Engineer: The target is a Gluconobacter protein containing a phosphatidylglycerol lysyltransferase domain, and this sequence may be just one domain of it: MQRHLGPIWWRSMIYDAHTAVGRWFLGFSALCGFYVLWRGMRRTRIRFEAWTAENAHRYHSLAHALPQLGARRPTGLLLDEAGRAAIPFLRTGQFIIGLGDPAGSERNCVAAIWRLRDLALQEGCKLAFIQVGQSLMAVYNDLGLTVCPDRTAGTVCCFSEDYRMLRAFLKGEERLARKRQPQAASGLTGS

The starting design is a 63-residue minibinder: MSEQVKRNFSRALPLAQEIFARDDVDRVEIHFDGDDVLVVVFYKSGKIVIYRFRNDDVEVEVQ

A model of the two together, with the target as the first chain:
Amino acid sequence: MQRHLGPIWWRSMIYDAHTAVGRWFLGFSALCGFYVLWRGMRRTRIRFEAWTAENAHRYHSLAHALPQLGARRPTGLLLDEAGRAAIPFLRTGQFIIGLGDPAGSERNCVAAIWRLRDLALQEGCKLAFIQVGQSLMAVYNDLGLTVCPDRTAGTVCCFSEDYRMLRAFLKGEERLARKRQPQAASGLTGS
Amino acid sequence: MSEQVKRNFSRALPLAQEIFARDDVDRVEIHFDGDDVLVVVFYKSGKIVIYRFRNDDVEVEVQ
């Protein structure tokens, strides 16, 4: 007693498979699209060097002077794509802050500045620069940044609306750095 | 950046730094407008003064 598998059961099976295949295909296409975008984003992700003694020396070899960091330890060192210019930066709060102008050739320094902007966008951070000089000011202006003189941070480049917040974070970093070095502070109380 | 803008900026920056040293100033901003450089002074009172550096001259506006 074999029941012939007629067109009705095939239509039901095809209908169920077609519906499931359709949903699977849309889900698979969405996942593939997300994977391709995510992989493309990871392929083009900006990477930076950690701020080690080796990378500090590497930066110094590109520059004639070290950045005036005070108590501010850089988060990392960003190179341009050619590896011929470098900028130390600090990530604090919502900011990525270039610490001085990049070191290297002018063309590569321009690329490093734009690359730091791209890093800030990648990380969802606000862009700023402190202790910058005049030579690359056109580049900071092309980024749409406003130039703000500051007593402790030197010449600052940031968006106008960000300046007050930037100052607050920089002052907070200095306070935290002093707490990490209480011997220097307590030495003044010896009288 | 043109040579005129560089000259205007090199005159503007020391003025902006000197003005920011004053106790009655909240902040100072330097803006670029073509070949001109503007120093925008925000006083704690809410007054705004704009110095426009153009060629060898400087113009002052109060808002």

Where does it sit?

Analyst: On a patch of helix, strand and loop. All structures and binding changes here are computed predictions, not lab measurements. Residues numbered above 100 are the target's, and the rest are the binder's.

The binder's first strand pairs with a target strand, backbone to backbone, through Ile30 and Val147. Along it, Asp26 forms a salt bridge with Arg164, and Phe32 rests on Met137 and Asn141. The binder's first helix adds Phe9, Leu13 and Phe20.

Engineer: The first trial makes S10P and N55G. Ser10, in the helix, grazes Gln134, while Asn55, in a loop, has no lasting target contact. Do these swaps give better affinity than the start has?

Analyst: Yes, better predicted affinity, so this becomes the running best. Pro10 settles against Gln134, and Gly55 stays off the target. Proline's ring may offer more packing surface, but neither swap is tested alone.

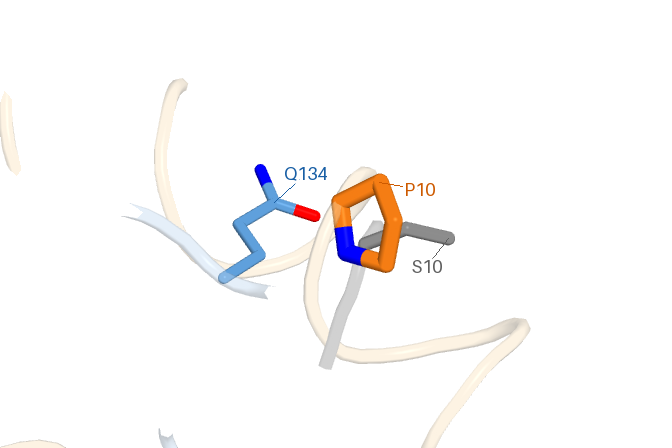
S10P beside Gln134, with the old side chain gray, the new one orange and the target blue. Only one of the repeated predictions is pictured each time, with dashes for its possible hydrogen bonds; the text follows the consensus of the predictions, so the two can differ.

Engineer: Ala16 brushes Pro149, and Asp26 has its salt bridge plus a backbone hydrogen bond to Arg167. After A16R and D26Q, does the binder bind more or less avidly?

Analyst: Far less avidly, the prediction suggests, with no reliable placement on the target. Glutamine lacks the charge that complements Arg164, and arginine may crowd the space alanine occupies.

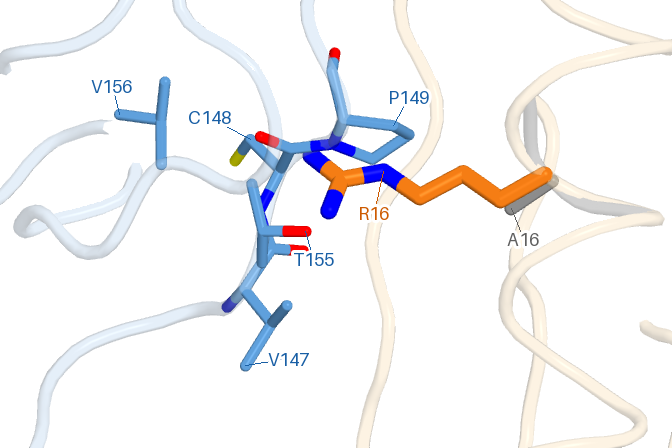
A16R overlaid on the earlier pose, near target Val147, Pro149 and Thr155.

Engineer: Phe20 leans on Asp150, Val28 on Pro149, and His31 just reaches Thr146. Do F20Y, V28R and H31R push affinity up or down?

Analyst: Down, and far down, as modelled. The pose is too uncertain to read contacts from. One possible cost is putting a long, charged arginine where valine meets a nonpolar proline ring.

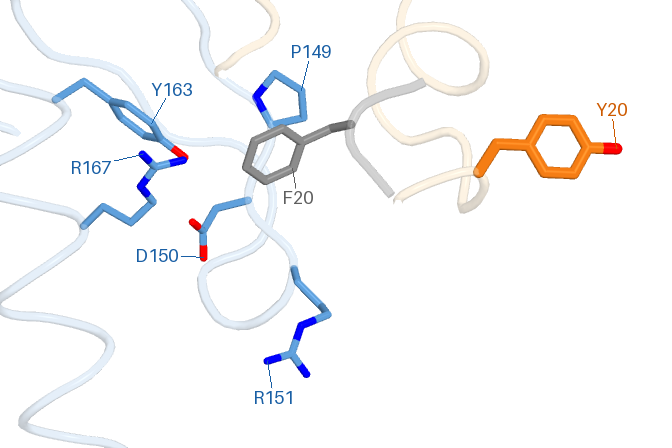
F20Y overlaid on the earlier pose, near target Pro149, Asp150 and Arg151.

Engineer: Phe9 lies against Gln134, Met137 and Val147, while Asp26 holds Arg164 and Arg167. Would the binder bind better or worse after F9M and D26G?

Analyst: Far worse, by prediction, and no dependable pose emerges. An aromatic ring and a salt bridge go together, and glycine may also loosen the strand, so the blame can't be divided.

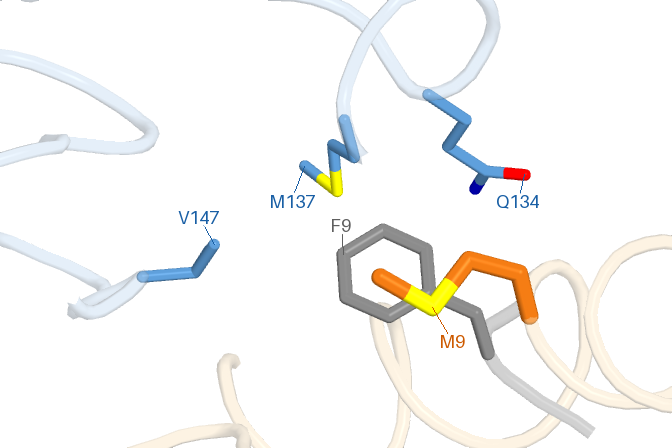
F9M with target Gln134, Met137 and Val147.

Engineer: Ala16 and His31 only skim Pro149 and Thr146, respectively. Do A16M and H31T improve on the running best's affinity?

Analyst: No, the computed affinity is much poorer. Met16 does press on Pro149, Thr31 still skims Thr146, and Leu13 gains Gln134. However, Phe9 and Pro10 lose Gln134, and Met1 loses Met137. The bulkier residue may gain its contact at the expense of how the helix sits.

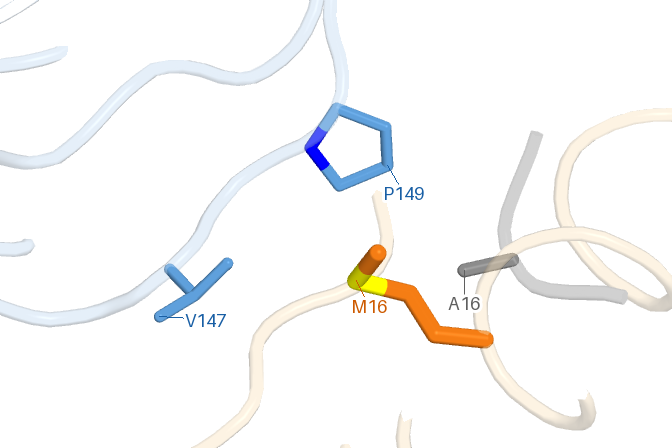
A16M with target Val147 and Pro149.

Engineer: Ile30 both hydrogen-bonds to Val147 and packs against it, next to His31's light touch on Thr146. After I30F and H31L, is binding more or less avid?

Analyst: Much less avid, as predicted, with no trustworthy pose. A rigid ring might disturb the strand pairing, or leucine might suit position 31 poorly, but there are no contacts to decide it.

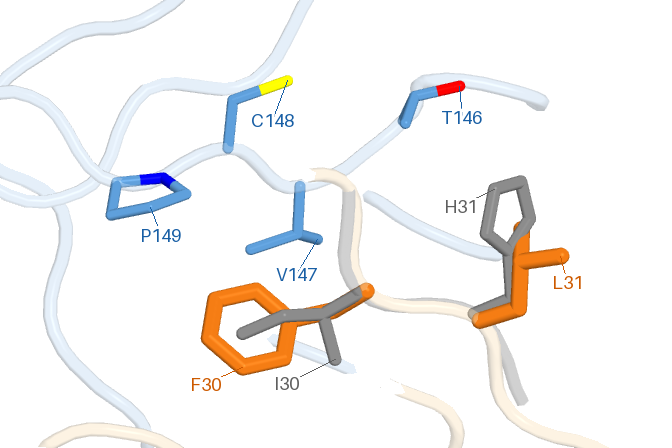
I30F and H31L opposite target Thr146 through Pro149.

Engineer: F9H alone changes the ring that meets Gln134, Met137 and Val147. Which way does it move affinity?

Analyst: Down, in the prediction. His9 keeps no stable contact, and the binder shifts. Leu13 picks up Gln134 and Met137, while Met1 leaves Met137, Pro10 leaves Gln134, and the Asp26 bridge to Arg164 breaks. A smaller, more polar ring apparently can't hold the helix on this largely nonpolar patch.

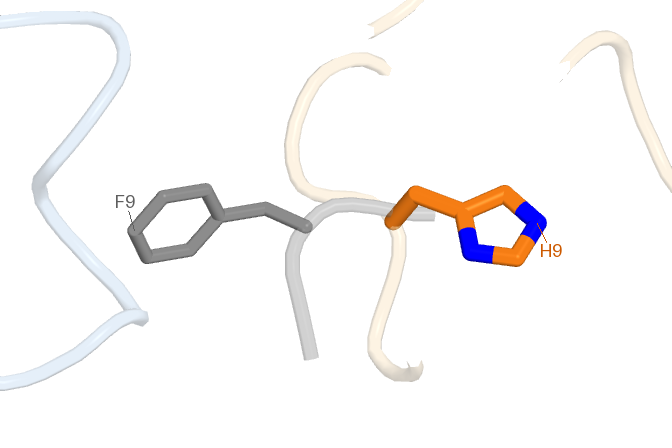
F9H, with the old binder overlaid on the new pose and no target residue near enough to draw.

Engineer: Leu13 grazes Gln134 and Thr155, Glu29 rests on Thr146 and hydrogen-bonds to Ser160, and Ile30 pairs with Val147. Would binding be better or worse with L13M, E29R and I30L?

Analyst: Far worse, as computed. Met13 lies against Pro149 and Thr155, and Leu30 keeps both Val147 interactions. Arg29 retains Thr146 but not the Ser160 bond, and Arg27 comes away from Tyr163. Those losses may outweigh the added packing.

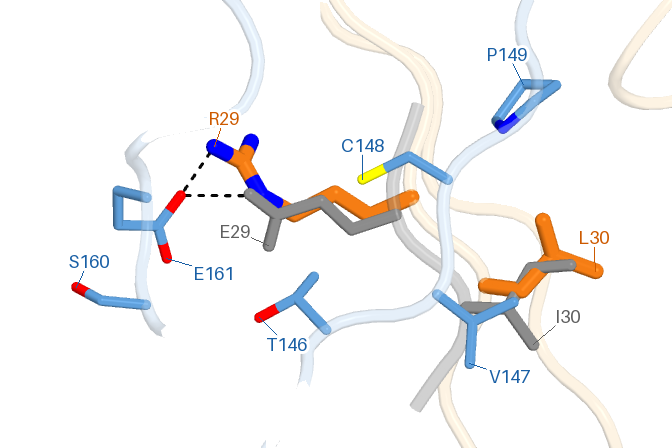
E29R and I30L with target Thr146, Val147 and Ser160.

Engineer: Arg27 lies against Tyr163, but also near the like-charged Arg164. Does R27S give better affinity than the running best has?

Analyst: No, far poorer predicted affinity. Ser27 makes no lasting contact. Since this swap stands alone, it suggests that a long side chain lying on the tyrosine is worth more than relief from charge repulsion.

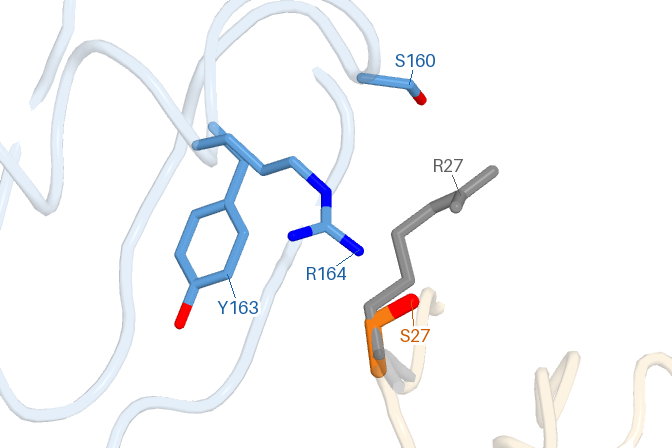
R27S with target Ser160, Tyr163 and Arg164.

Engineer: Val28 sits on Pro149, and Phe32 covers Met137 and Asn141. After V28F and F32L, does the binder hold on more or less avidly?

Analyst: Much less avidly, according to a prediction that can't place it with any certainty. Phenylalanine may be too bulky at 28, or leucine may cover too little at 32.

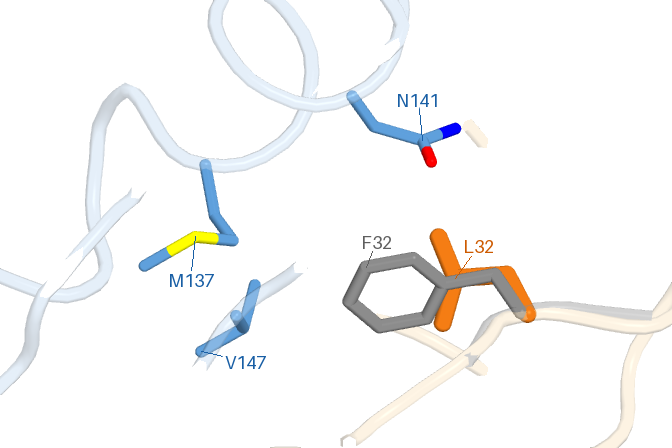
F32L overlaid on the earlier pose, near target Met137, Asn141 and Val147.

Engineer: Val5 in the helix and Arg22 in a loop have no regular target partner, and Gln17 brushes Pro149 and Thr155. What's your view of V5A, Q17E and R22D: affinity up or down?

Analyst: Up, as modelled, and all three join the running best. Ala5 stays off the target, Glu17 keeps the same light contacts, and Asp22 just reaches Arg151, while Val28 eases off Pro149. The added negative charge may suit this arginine-bearing site, though the contacts explain little.

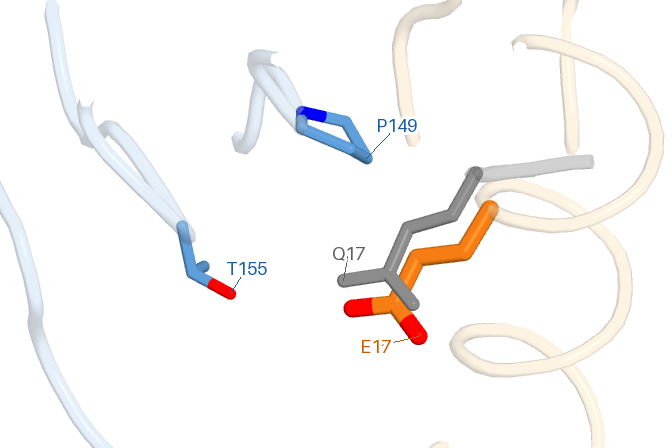
Q17E with target Pro149 and Thr155.

Engineer: Phe9 still meets Gln134, Met137 and Val147, and Val28 now skims Val147, Cys148 and Pro149. Would F9S with V28L bind better or worse?

Analyst: Worse, by prediction. Leu28 packs against Pro149, and Val25 gains a backbone hydrogen bond to Arg151, but Ser9 holds nothing steadily. Losing the ring probably costs more than those gains return.

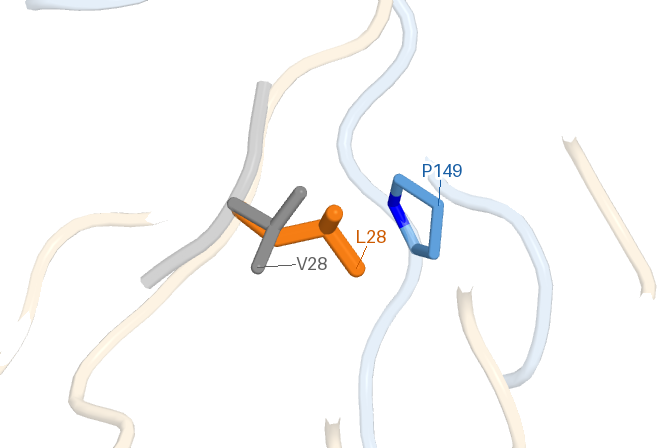
V28L beside target Pro149.

Engineer: Glu29 engages Thr146 and Ser160, and Phe32 engages Met137 and Asn141. Do E29V and F32V raise affinity above the running best's?

Analyst: No, expected affinity is far poorer, and the pose is unresolved. Valine generally suits strands, but its side chain can neither hydrogen-bond like glutamate nor reach as far as phenylalanine, which may matter more here.

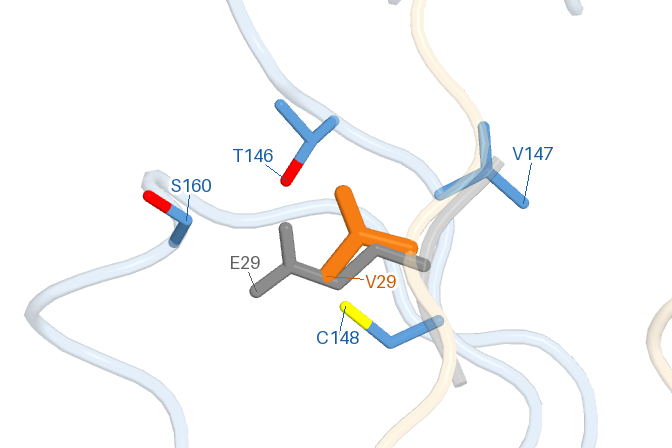
E29V with target Thr146, Cys148 and Ser160.

Engineer: Leu13 now rests on Gln134, alongside Phe9 on its usual patch. After F9L and L13Y, is binding more or less avid?

Analyst: Less avid, the prediction indicates. Tyr13 spreads over Gln134, Met137 and Thr155 and hydrogen-bonds to that threonine, yet Leu9 keeps only Met137. A ring one helical turn away seems not to replace the one at 9, although tyrosine could carry its own cost.

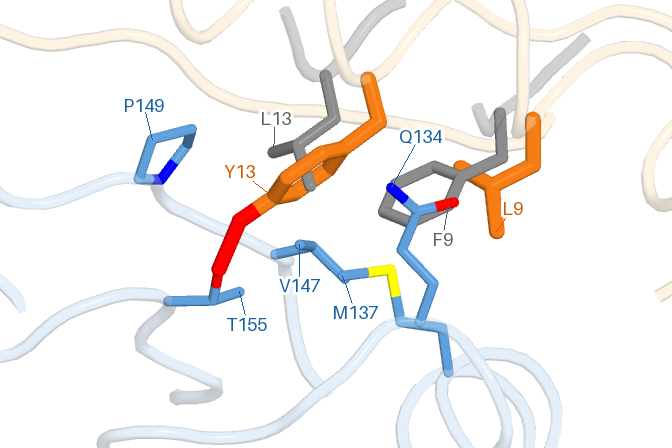
L13Y and F9L with target Gln134, Met137, Val147 and Thr155.

Engineer: Phe20 lies across Pro149, Asp150 and Arg151, with a backbone hydrogen bond to that arginine. Does F20A send affinity up or down?

Analyst: Up, as computed, so it is carried into the running best. Ala20 keeps only the Pro149 contact, but the binder's Asp23 gains a salt bridge with Arg151. Removing the ring plausibly lets those charges meet.

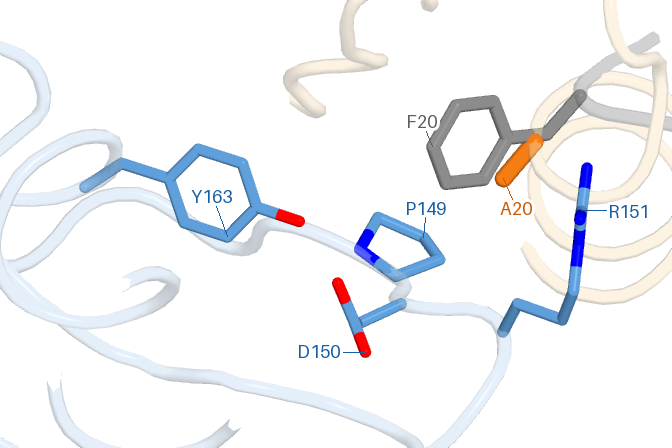
F20A with target Pro149, Asp150 and Arg151.

Engineer: Lys6, in the helix, grazes Ala138. Ile30 pairs with Val147 and now packs against Pro149 too. Would the binder do better or worse with K6F and I30F?

Analyst: Worse, in predicted binding. Phe6 finds no stable partner, while Phe30 preserves the backbone bond and both packing contacts. So little changes that the contacts don't explain the drop.

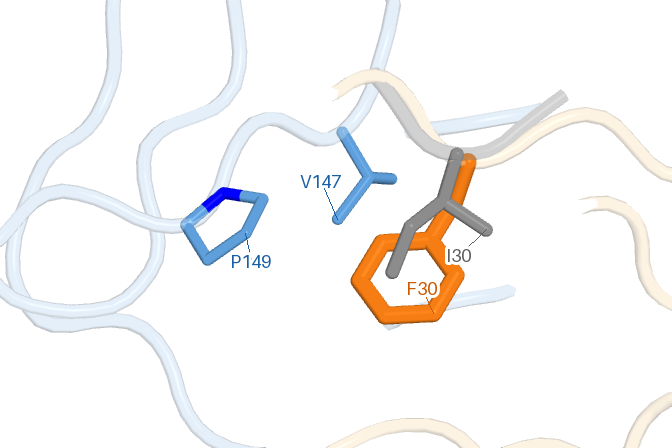
I30F with target Val147 and Pro149.

Engineer: I30R alone replaces that same isoleucine on Val147 and Pro149. Does it give better affinity?

Analyst: No, much poorer modelled affinity, without a credible pose. Burying a charge against two nonpolar residues is probably costly, especially where the strands pair.

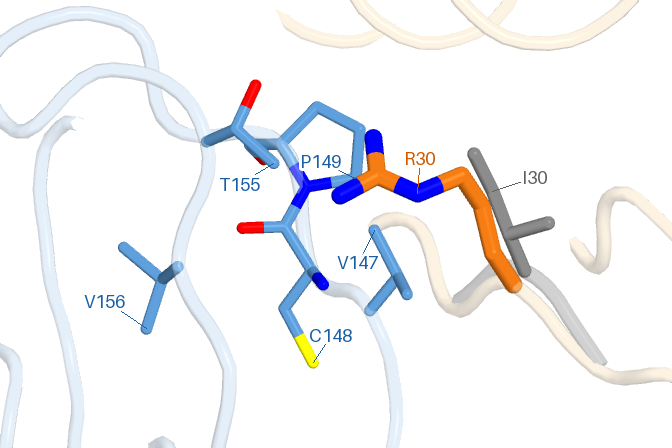
I30R overlaid on the earlier pose, near target Val147, Pro149 and Thr155.

Engineer: Pro10 lightly touches Gln134, Ala16 brushes Pro149, and Phe32 rests on Asn141. After P10N, A16L and F32E, does the binder bind more or less avidly?

Analyst: Far less avidly, by prediction, and its position is uncertain. Leucine may crowd position 16, and glutamate may be a poor substitute for the ring at 32, but none of the three swaps is isolated.

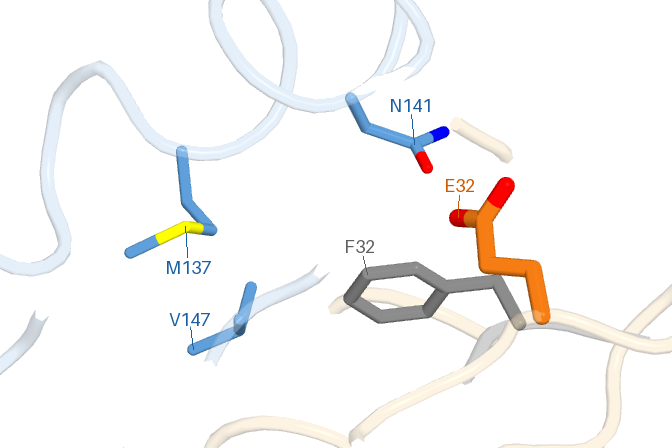
F32E overlaid on the earlier pose, near target Met137, Asn141 and Val147.

Engineer: Which design is best overall?

Analyst: The one carrying V5A, S10P, Q17E, F20A, R22D and N55G. It has a confidently modelled interface and is predicted to bind far better than the start: MSEQAKRNFPRALPLAEEIAADDDVDRVEIHFDGDDVLVVVFYKSGKIVIYRFRGDDVEVEVQ

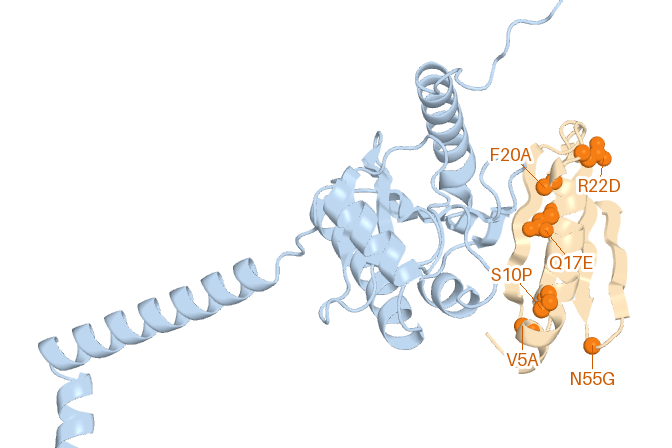
The final complex, with the target pale blue, the binder pale orange and side chains changed from the start as orange spheres.

Engineer: What does this target want from a binder?

Analyst: The predictions favor a strand paired with the target's Val147, with a branched, nonpolar Ile30 against Val147 and Pro149. They also favor a large nonpolar ring at Phe9, spanning Gln134, Met137 and Val147, and the long Arg27 on Tyr163. At position 20 they prefer a small alanine, with Asp23 bridging to Arg151. Single swaps support the choices at 9, 20, 27 and 30.

The evidence elsewhere comes from combined swaps, so it is less direct. It favors an acidic Asp26, which ends up bridging both Arg164 and Arg167, a compact Val28 on Pro149, Glu29 on Thr146, an aromatic Phe32 on Asn141, and a small Ala16.

The predictions argue against putting charge on the nonpolar strand contacts, enlarging position 16, or trimming the side chains at 9, 27 and 32. New contacts elsewhere never make up for losing Phe9 in these trials, and every predicted gain leaves both that ring and the binding strand intact.